Researcher: The target is a TF-B3 domain-containing protein from Brassicaceae.

Target sequence: MANASASSPINPHFFQPLLPGFQSHLNIPMTFYSKHIKGTTNEGNANAVVKLRSDASDLTWEVKMDGRRLTQGWQQFTTSHDLRVGDIVIFRHDGDLLFHVTTFGPSCCEIQYDDDVFQIYPLIQIQIQIQR

Starting minibinder: DRLTLTLSIYLLVMRKGRMLLLVSMNGGEETEVYPVDSAEEALRLAAEIEREFFARVERAIEEAEREARRQ

Predicted complex (target, then binder):
Amino acid sequence: MANASASSPINPHFFQPLLPGFQSHLNIPMTFYSKHIKGTTNEGNANAVVKLRSDASDLTWEVKMDGRRLTQGWQQFTTSHDLRVGDIVIFRHDGDLLFHVTTFGPSCCEIQYDDDVFQIYPLIQIQIQIQR
Amino acid sequence: DRLTLTLSIYLLVMRKGRMLLLVSMNGGEETEVYPVDSAEEALRLAAEIEREFFARVERAIEEAEREARRQ
């Protein structure tokens, strides 16, 4: 039941590691979307706009959400924050499709924004394929 | 076809001493962030999640075997 606790915090979070090609869109995890986003907009998801903020700027970036994907506007956010392959981004949902984004570099010793990351430890990495 | 099951767990330690356990399953389609109070708690929770992941794998294998026999 590891995924069942995604809705436990008052301000729920999700994260994604940035893989090659990340600039074109960012996928919101299905479990986060289903629990915290789906059904919360008046116009449906195809017209929804997400607002991103960070500690690096006083600006608010408006990003179009197409289904579970952050699309138009996302590349501008990634460029403005110098995001790179290997970074981890954490999104905190503060209600009304407003997200606070915190970025952690691949260097375990880099200082990132507020609540600077001191160390990132990859504890478990498992992939299993089942032929059906 | 093939069913791919993935588990990734990261521990983030922040400069002010906060720790977050980051858990990703199914290629990033299922992610969760758990605040934890210590590295020891993080490792215990990670082990529990790993056990639950392998239970999911076991059920997927059993289901695939049952489907093969019914065909």
């Amino acid at each position: 039941m590891a995924n069942a606790s995604a809705s436990s915090p008052i301000n729920p979070h999700f994260f994604q590691p940035l893989l090659p090609g990340f600039q074109s869109h960012l996928n919101i995890p299905m479990t986060f979307y289903s629990k915290h986003i789906k059904g919360t907009t008046n116009e449906g998801n195809a017209n929804a706009v997400v607002k991103l903020r960070s500690d690096a700027s006083d600006l608010t970036w408006e990003v179009k959400m197409d289904g579970r994907r952050l699309t138009q506007g996302w590349q501008q956010f990634t460029t403005s924050h110098d995001l790179r392959v290997g970074d981890i981004v954490i999104f905190r949902h503060d209600g009304d499709l407003l997200f606070h984004v915190t970025t952690f570099g691949p260097s375990c010793c880099e200082i990132q924004y507020d609540d600077d990351v001191f160390q990132i430890y990859p504890l478990i990495q498992i992939q299993i394929q089942i032929q059906r | 076809d093939r069913l791919t099951l993935t588990l990734s767990i990261y521990l983030l330690v922040m400069r002010k001493g906060r720790m977050l356990l980051l858990v990703s399953m199914n290629g990033g389609e299922e992610t969760e962030v758990y605040p934890v109070d210590s590295a020891e708690e993080a490792l215990r929770l990670a082990a529990e999640i790993e056990r639950e992941f392998f239970a999911r794998v076991e059920r997927a294998i059993e289901e695939a075997e049952r489907e093969a026999r019914r065909q």

Modeller: All structures and binding outcomes here are computed predictions, and none has been measured.

Researcher: What does T31N+E52A do to the binder? Its Thr31, in strand 3, rests against target Phe15 and Pro29, while helical Glu52 has no steady contact.

Modeller: Computed binding is about unchanged, so the starting design remains the parent sequence. Asn31 keeps both contacts and hydrogen-bonds to target Gln16 and the Phe15 backbone, while Ala52 stays off the target. New polar bonds may only repay the cost of shedding water.

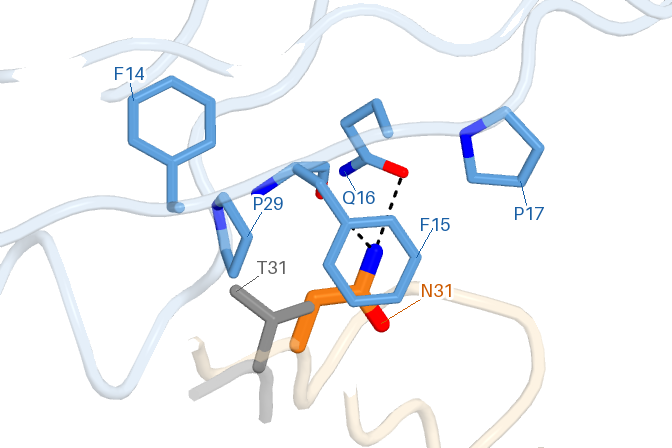
T31N beside target Phe15, Gln16 and Pro29, with the old side chain gray, the new one orange and target residues blue. Dashes in these pictures mark polar contacts in a single prediction; the text goes by what most predictions agree on, which may be fewer bonds.

Researcher: And Y10N+Y34H? Tyr10, in strand 1, lies against target Phe15, Ile88, Ile120 and Pro122. Tyr34, in strand 3, has no regular partner.

Modeller: The pair is predicted to be harmless, but isn't kept. Asn10 only grazes the target and His34 makes no steady contact. Binder Lys16 and Leu43 gain contacts, which might offset losing the ring.

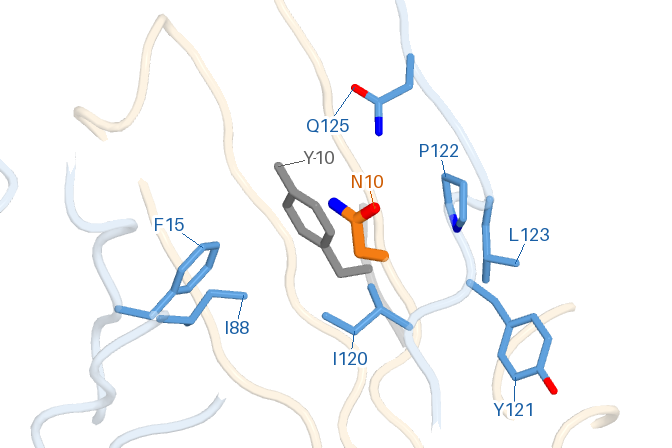
Y10N with target Phe15, Ile88, Ile120 and Pro122.

Researcher: What about L11K+L22F? Leu11 pairs its backbone with target Tyr121 and touches Leu123; Leu22, in strand 2, touches target Phe15.

Modeller: This mutant comes out far behind in the prediction and is dropped. It has no reliable placement, so its contacts can't be read. A charge in a greasy spot or an oversized ring could be responsible, and neither substitution appears alone.

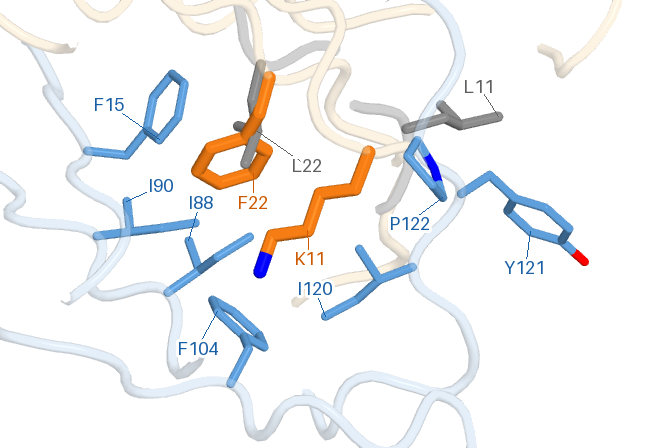
L11K+L22F overlaid on the parent pose, near target Phe15, Ile88 and Tyr121.

Researcher: Take E29A. Glu29, in strand 3, forms a salt bridge with target Arg68 and backbone hydrogen bonds with target Met30 and Thr31.

Modeller: It scores level with the parent sequence, which stays. Ala29 merely brushes target Pro29 and Met30, suggesting that the lost bonds contribute little.

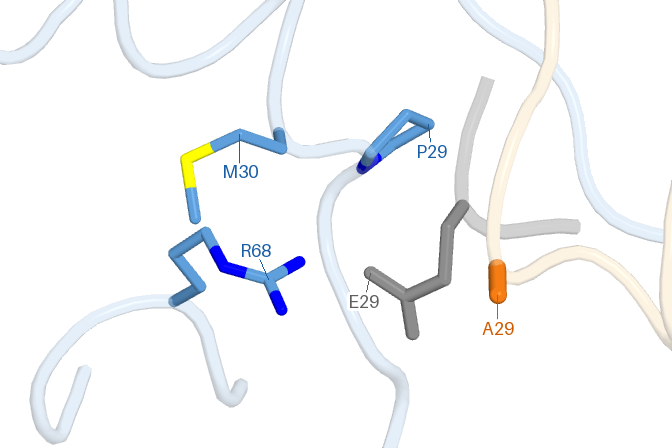
E29A with target Pro29, Met30 and Arg68.

Researcher: How does I49F+E52R fare? Both positions are in the helix, without steady target contact.

Modeller: The prediction hardly moves, and neither is retained. Neither new side chain engages the target, which probably explains the indifference, although a few strand 1 contacts fade.

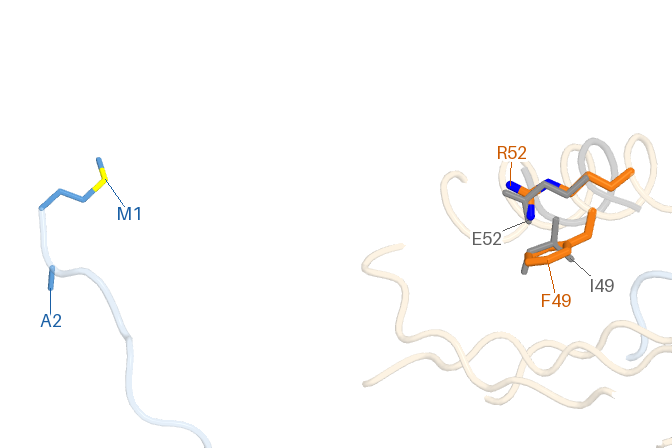
I49F+E52R with target Met1 and Ala2.

Researcher: And L43H+R56F, also in the helix? Leu43 skims target Leu123, and Arg56 has no lasting contact.

Modeller: It's a tie by the score, so the parent sequence stands. His43 settles against Leu123 while Phe56 finds no partner. That added contact seems too peripheral to matter.

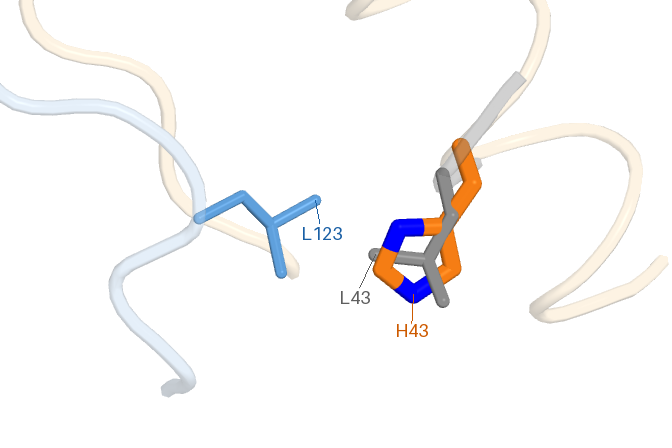
L43H beside target Leu123.

Researcher: What of Y10F+R56E? Tyr10 sits on the hydrophobic patch around target Ile88, with Arg56 off the interface.

Modeller: Predicted binding holds steady, and the pair is set aside. Phe10 keeps target Ile88, Ile120 and Pro122, trading Phe15 for Pro17, and Glu56 stays clear. The hydroxyl looks dispensable, as the asparagine mutant also suggests.

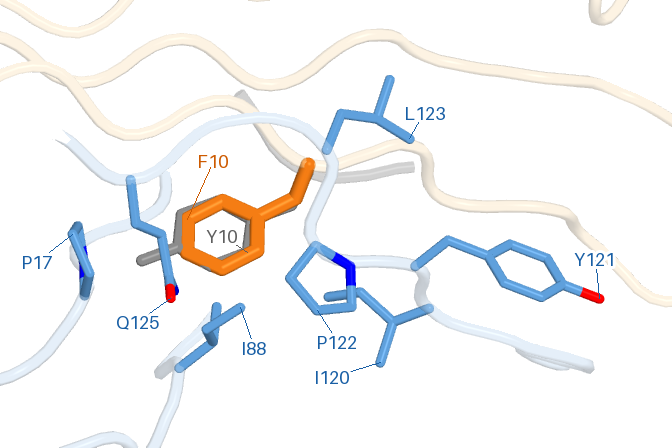
Y10F with target Pro17, Ile88, Ile120 and Pro122.

Researcher: Consider R15Y+E30N. Arg15, in the loop after strand 1, touches target Asp116 and pairs with its backbone. Glu30, in strand 3, leans on target Thr31.

Modeller: Computed binding goes down sharply, and the mutant is discarded. No dependable bound arrangement emerges. Tyrosine may suit the acidic target loop less well than arginine, but the two substitutions can't be separated.

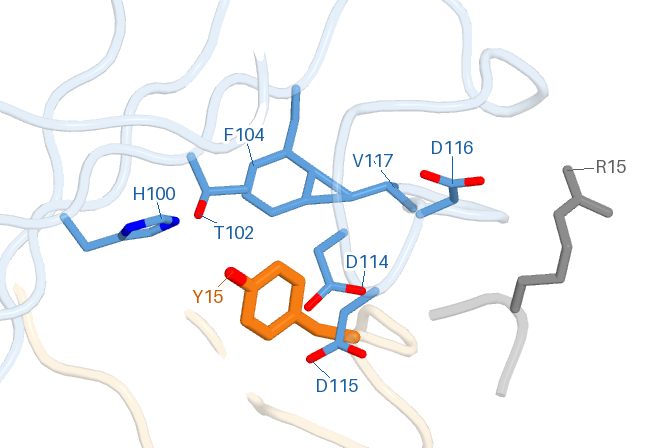
R15Y superimposed on the parent pose, near target Asp114, Asp115 and Asp116.

Researcher: And L21W alone? Leu21, in strand 2, only just reaches target Leu123.

Modeller: It is predicted to be harmful and isn't adopted. The binder's placement becomes uncertain. So faint an original contact doesn't explain that; perhaps the bulky indole disturbs the binder's own fold.

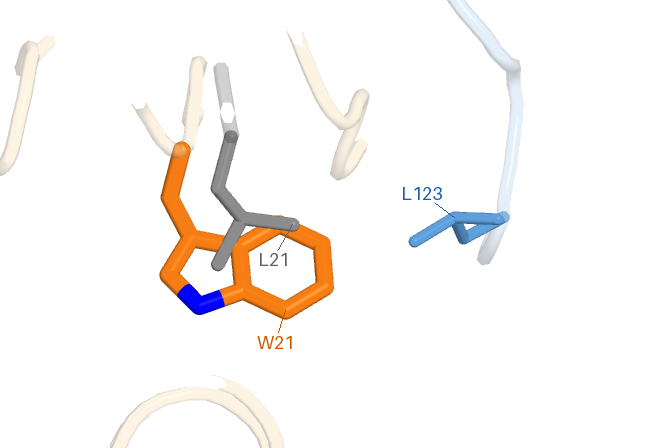
L21W beside target Leu123.

Researcher: What happens with S8Y+E30L? Ser8, in strand 1, hydrogen-bonds to target Gln125, and Glu30 touches target Thr31.

Modeller: It draws even in the prediction, leaving the parent sequence in place. Tyr8 spreads over target Pro17, Leu19 and Gln125, while Leu30 loses contact, so gains and losses may cancel. Glu30 appears replaceable, which casts suspicion on R15Y earlier without proving it.

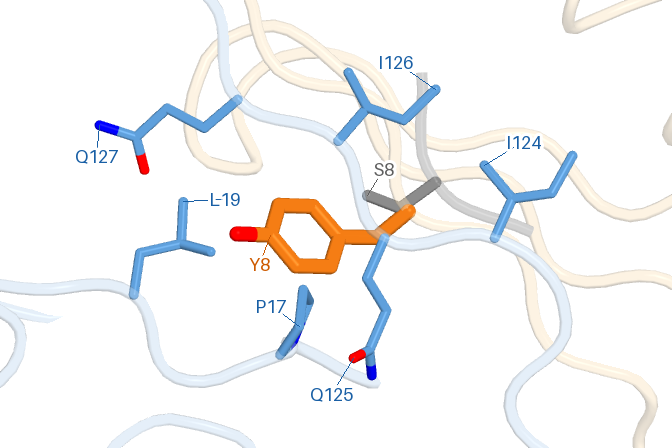
S8Y with target Pro17, Leu19 and Gln125.

Researcher: How about E29N, replacing the glutamate that bridges to target Arg68?

Modeller: It is predicted to be neutral and isn't carried forward. Asn29 keeps the backbone bond to target Met30 but loses the salt bridge. As with alanine, the charge seems unnecessary.

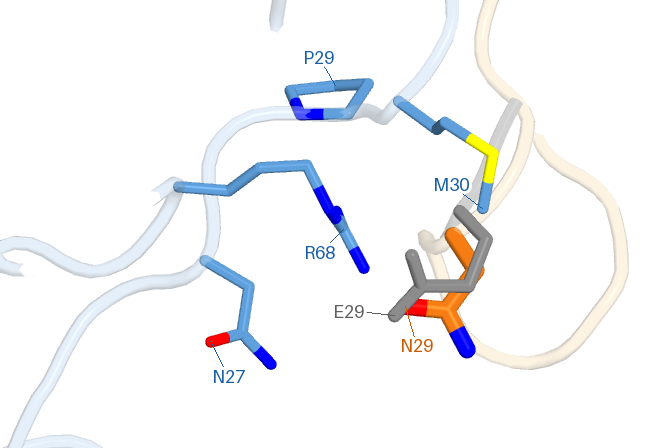
E29N with target Pro29, Met30 and Arg68.

Researcher: And E30T+E50L? Glu30 meets target Thr31, while helical Glu50 lies against target Ile124 and Ile126.

Modeller: The two designs score alike, so the parent sequence continues. Thr30 adds a hydrogen bond to target Thr31, and Leu50 holds only Ile124. Some strand 1 contacts also lapse, possibly offsetting any benefit.

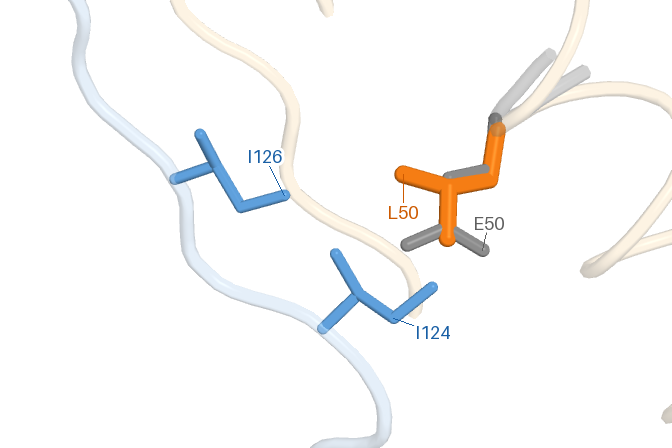
E50L with target Ile124 and Ile126.

Researcher: What does E29D+T31E give? Glu29 bonds to target Arg68, Met30 and Thr31; the binder's Thr31 touches target Phe15 and Pro29.

Modeller: No real change in computed binding, and nothing is kept. Asp29 retains the salt bridge without the backbone bonds, and Glu31 retains only Pro29. This edge of the interface seems forgiving.

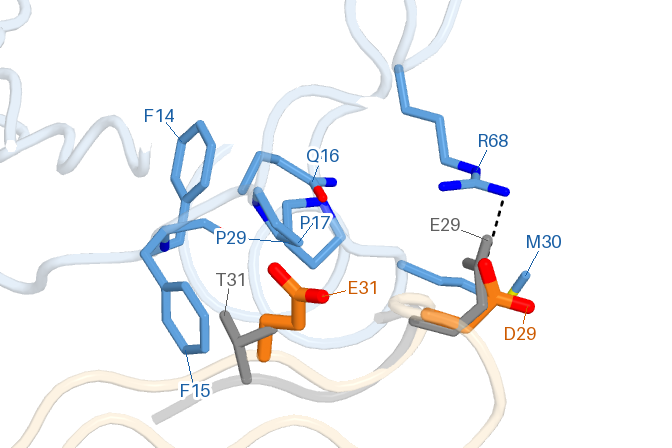
E29D+T31E with target Phe15, Pro29, Met30 and Arg68.

Researcher: And L3Q+E29M? Leu3, in strand 1, pairs with the target Ile130 backbone and touches Ile130 and Arg132. Glu29 has its bridge to Arg68.

Modeller: This is on a par by the score and is passed over. Gln3 preserves the pairing and hydrogen-bonds to Arg132, which also gains a salt bridge from binder Glu67. Met29 scarcely reaches the target. The backbone pairing at position 3 probably matters more than the side chain.

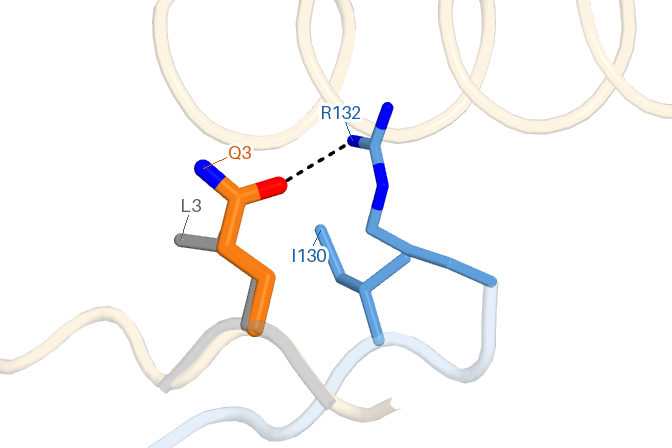
L3Q near target Ile130 and Arg132, with the old binder overlaid on the new pose.

Researcher: What about M14W? Met14 ends strand 1, against target Phe104 and Asp115.

Modeller: It comes out ahead in the prediction and becomes the parent sequence. Trp14 contacts target Phe104, Asp116 and Phe118. The broad indole plausibly covers this aromatic surface better than a thin, flexible methionine, and here the credit belongs to a single substitution.

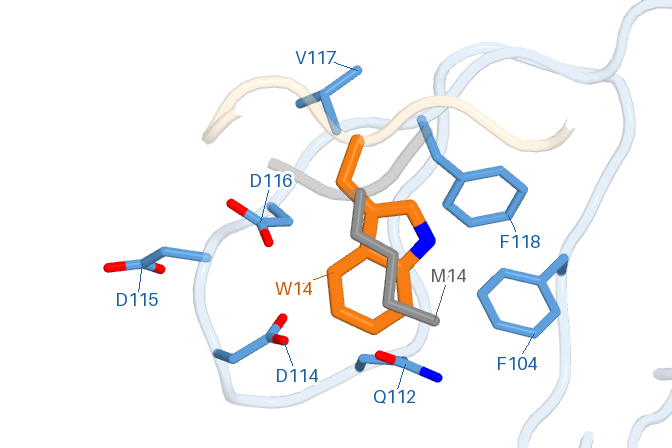
M14W with target Phe104, Asp115, Asp116 and Phe118.

Researcher: On that background, how does S8I+E32Y do? Ser8 hydrogen-bonds to target Gln125, and Glu32, in strand 3, grazes target Phe15.

Modeller: It scores above the parent sequence, and both substitutions are kept. Yet Ile8 only brushes target Ile124 and Gln125, and Tyr32 just reaches target Phe15 and Thr31, so contacts don't explain the gain. Both residues favor beta strands and might steady the binder's sheet, but neither can be credited alone.

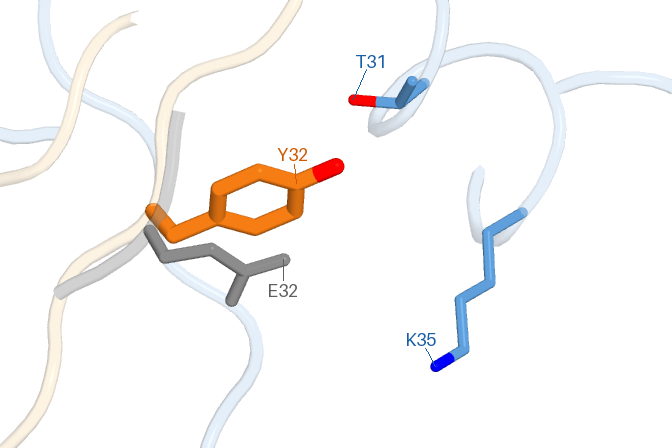
E32Y with target Thr31 and Lys35.

Researcher: And R2I+K16A? Arg2, in strand 1, hydrogen-bonds to target Gln129, while Lys16, in the loop, forms a salt bridge with target Asp116.

Modeller: Computed binding goes up, and this mutant takes over as the parent sequence. Ile2 rests against Gln129, Ala16 has no steady contact, and binder Phe54 loses target Ile128. Beta-branched isoleucine may stabilize the paired strand, though that is an inference and the substitutions' shares are unknown.

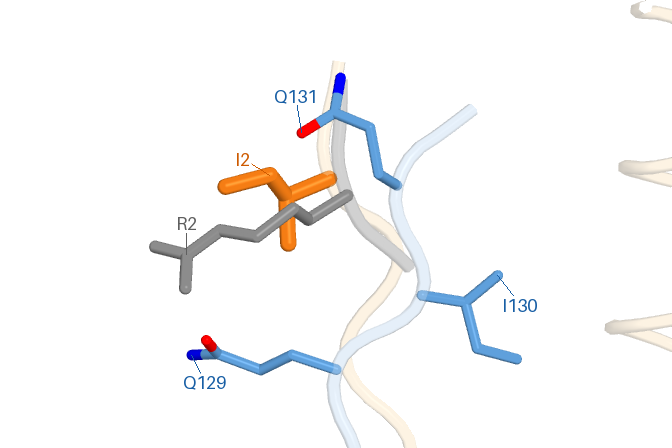
R2I with target Gln129, Ile130 and Gln131.

Researcher: Which design is best overall?

Modeller: The one carrying R2I+S8I+M14W+K16A+E32Y. It is far superior to the start by the score, with a confidently predicted interface.

Final sequence: DILTLTLIIYLLVWRAGRMLLLVSMNGGEETYVYPVDSAEEALRLAAEIEREFFARVERAIEEAEREARRQ

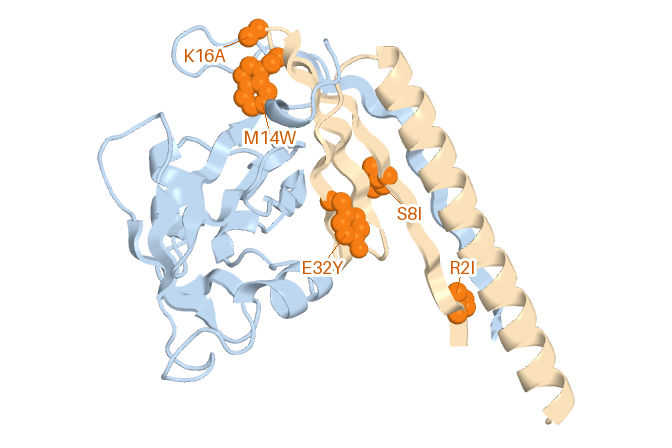
The final complex, with the target pale blue, the binder pale orange and side chains that differ from the start as orange spheres.

Researcher: What does this target want from a binder?

Modeller: The predictions favor a long strand, binder residues 1 to 15, paired backbone to backbone with the target from Arg132 back to Val117. Hydrophobic side chains at 7, 9, 11 and 13 cover target Ile124, Leu123 and Tyr121. On the other face, Tyr10, Leu12 and Trp14, joined by Leu22, meet target Phe15, Ile88, Phe104 and Ile120. Helical Phe53, Phe54, Val57 and Ile61 shield the target's isoleucines at 126, 128 and 130, though these binder positions are never varied.

The clearest preference is for tryptophan at 14. Strand-favoring residues at 2, 8 and 32 also accompany predicted gains, though only in paired substitutions. Positions 3, 10 and 29 to 31 accept varied side chains, and salt bridges from 16 and 29 look optional.

The predictions argue against tryptophan at 21, and strongly against L11K+L22F and R15Y+E30N. The cautious choice is leucine at 11, 21 and 22, with arginine at 15.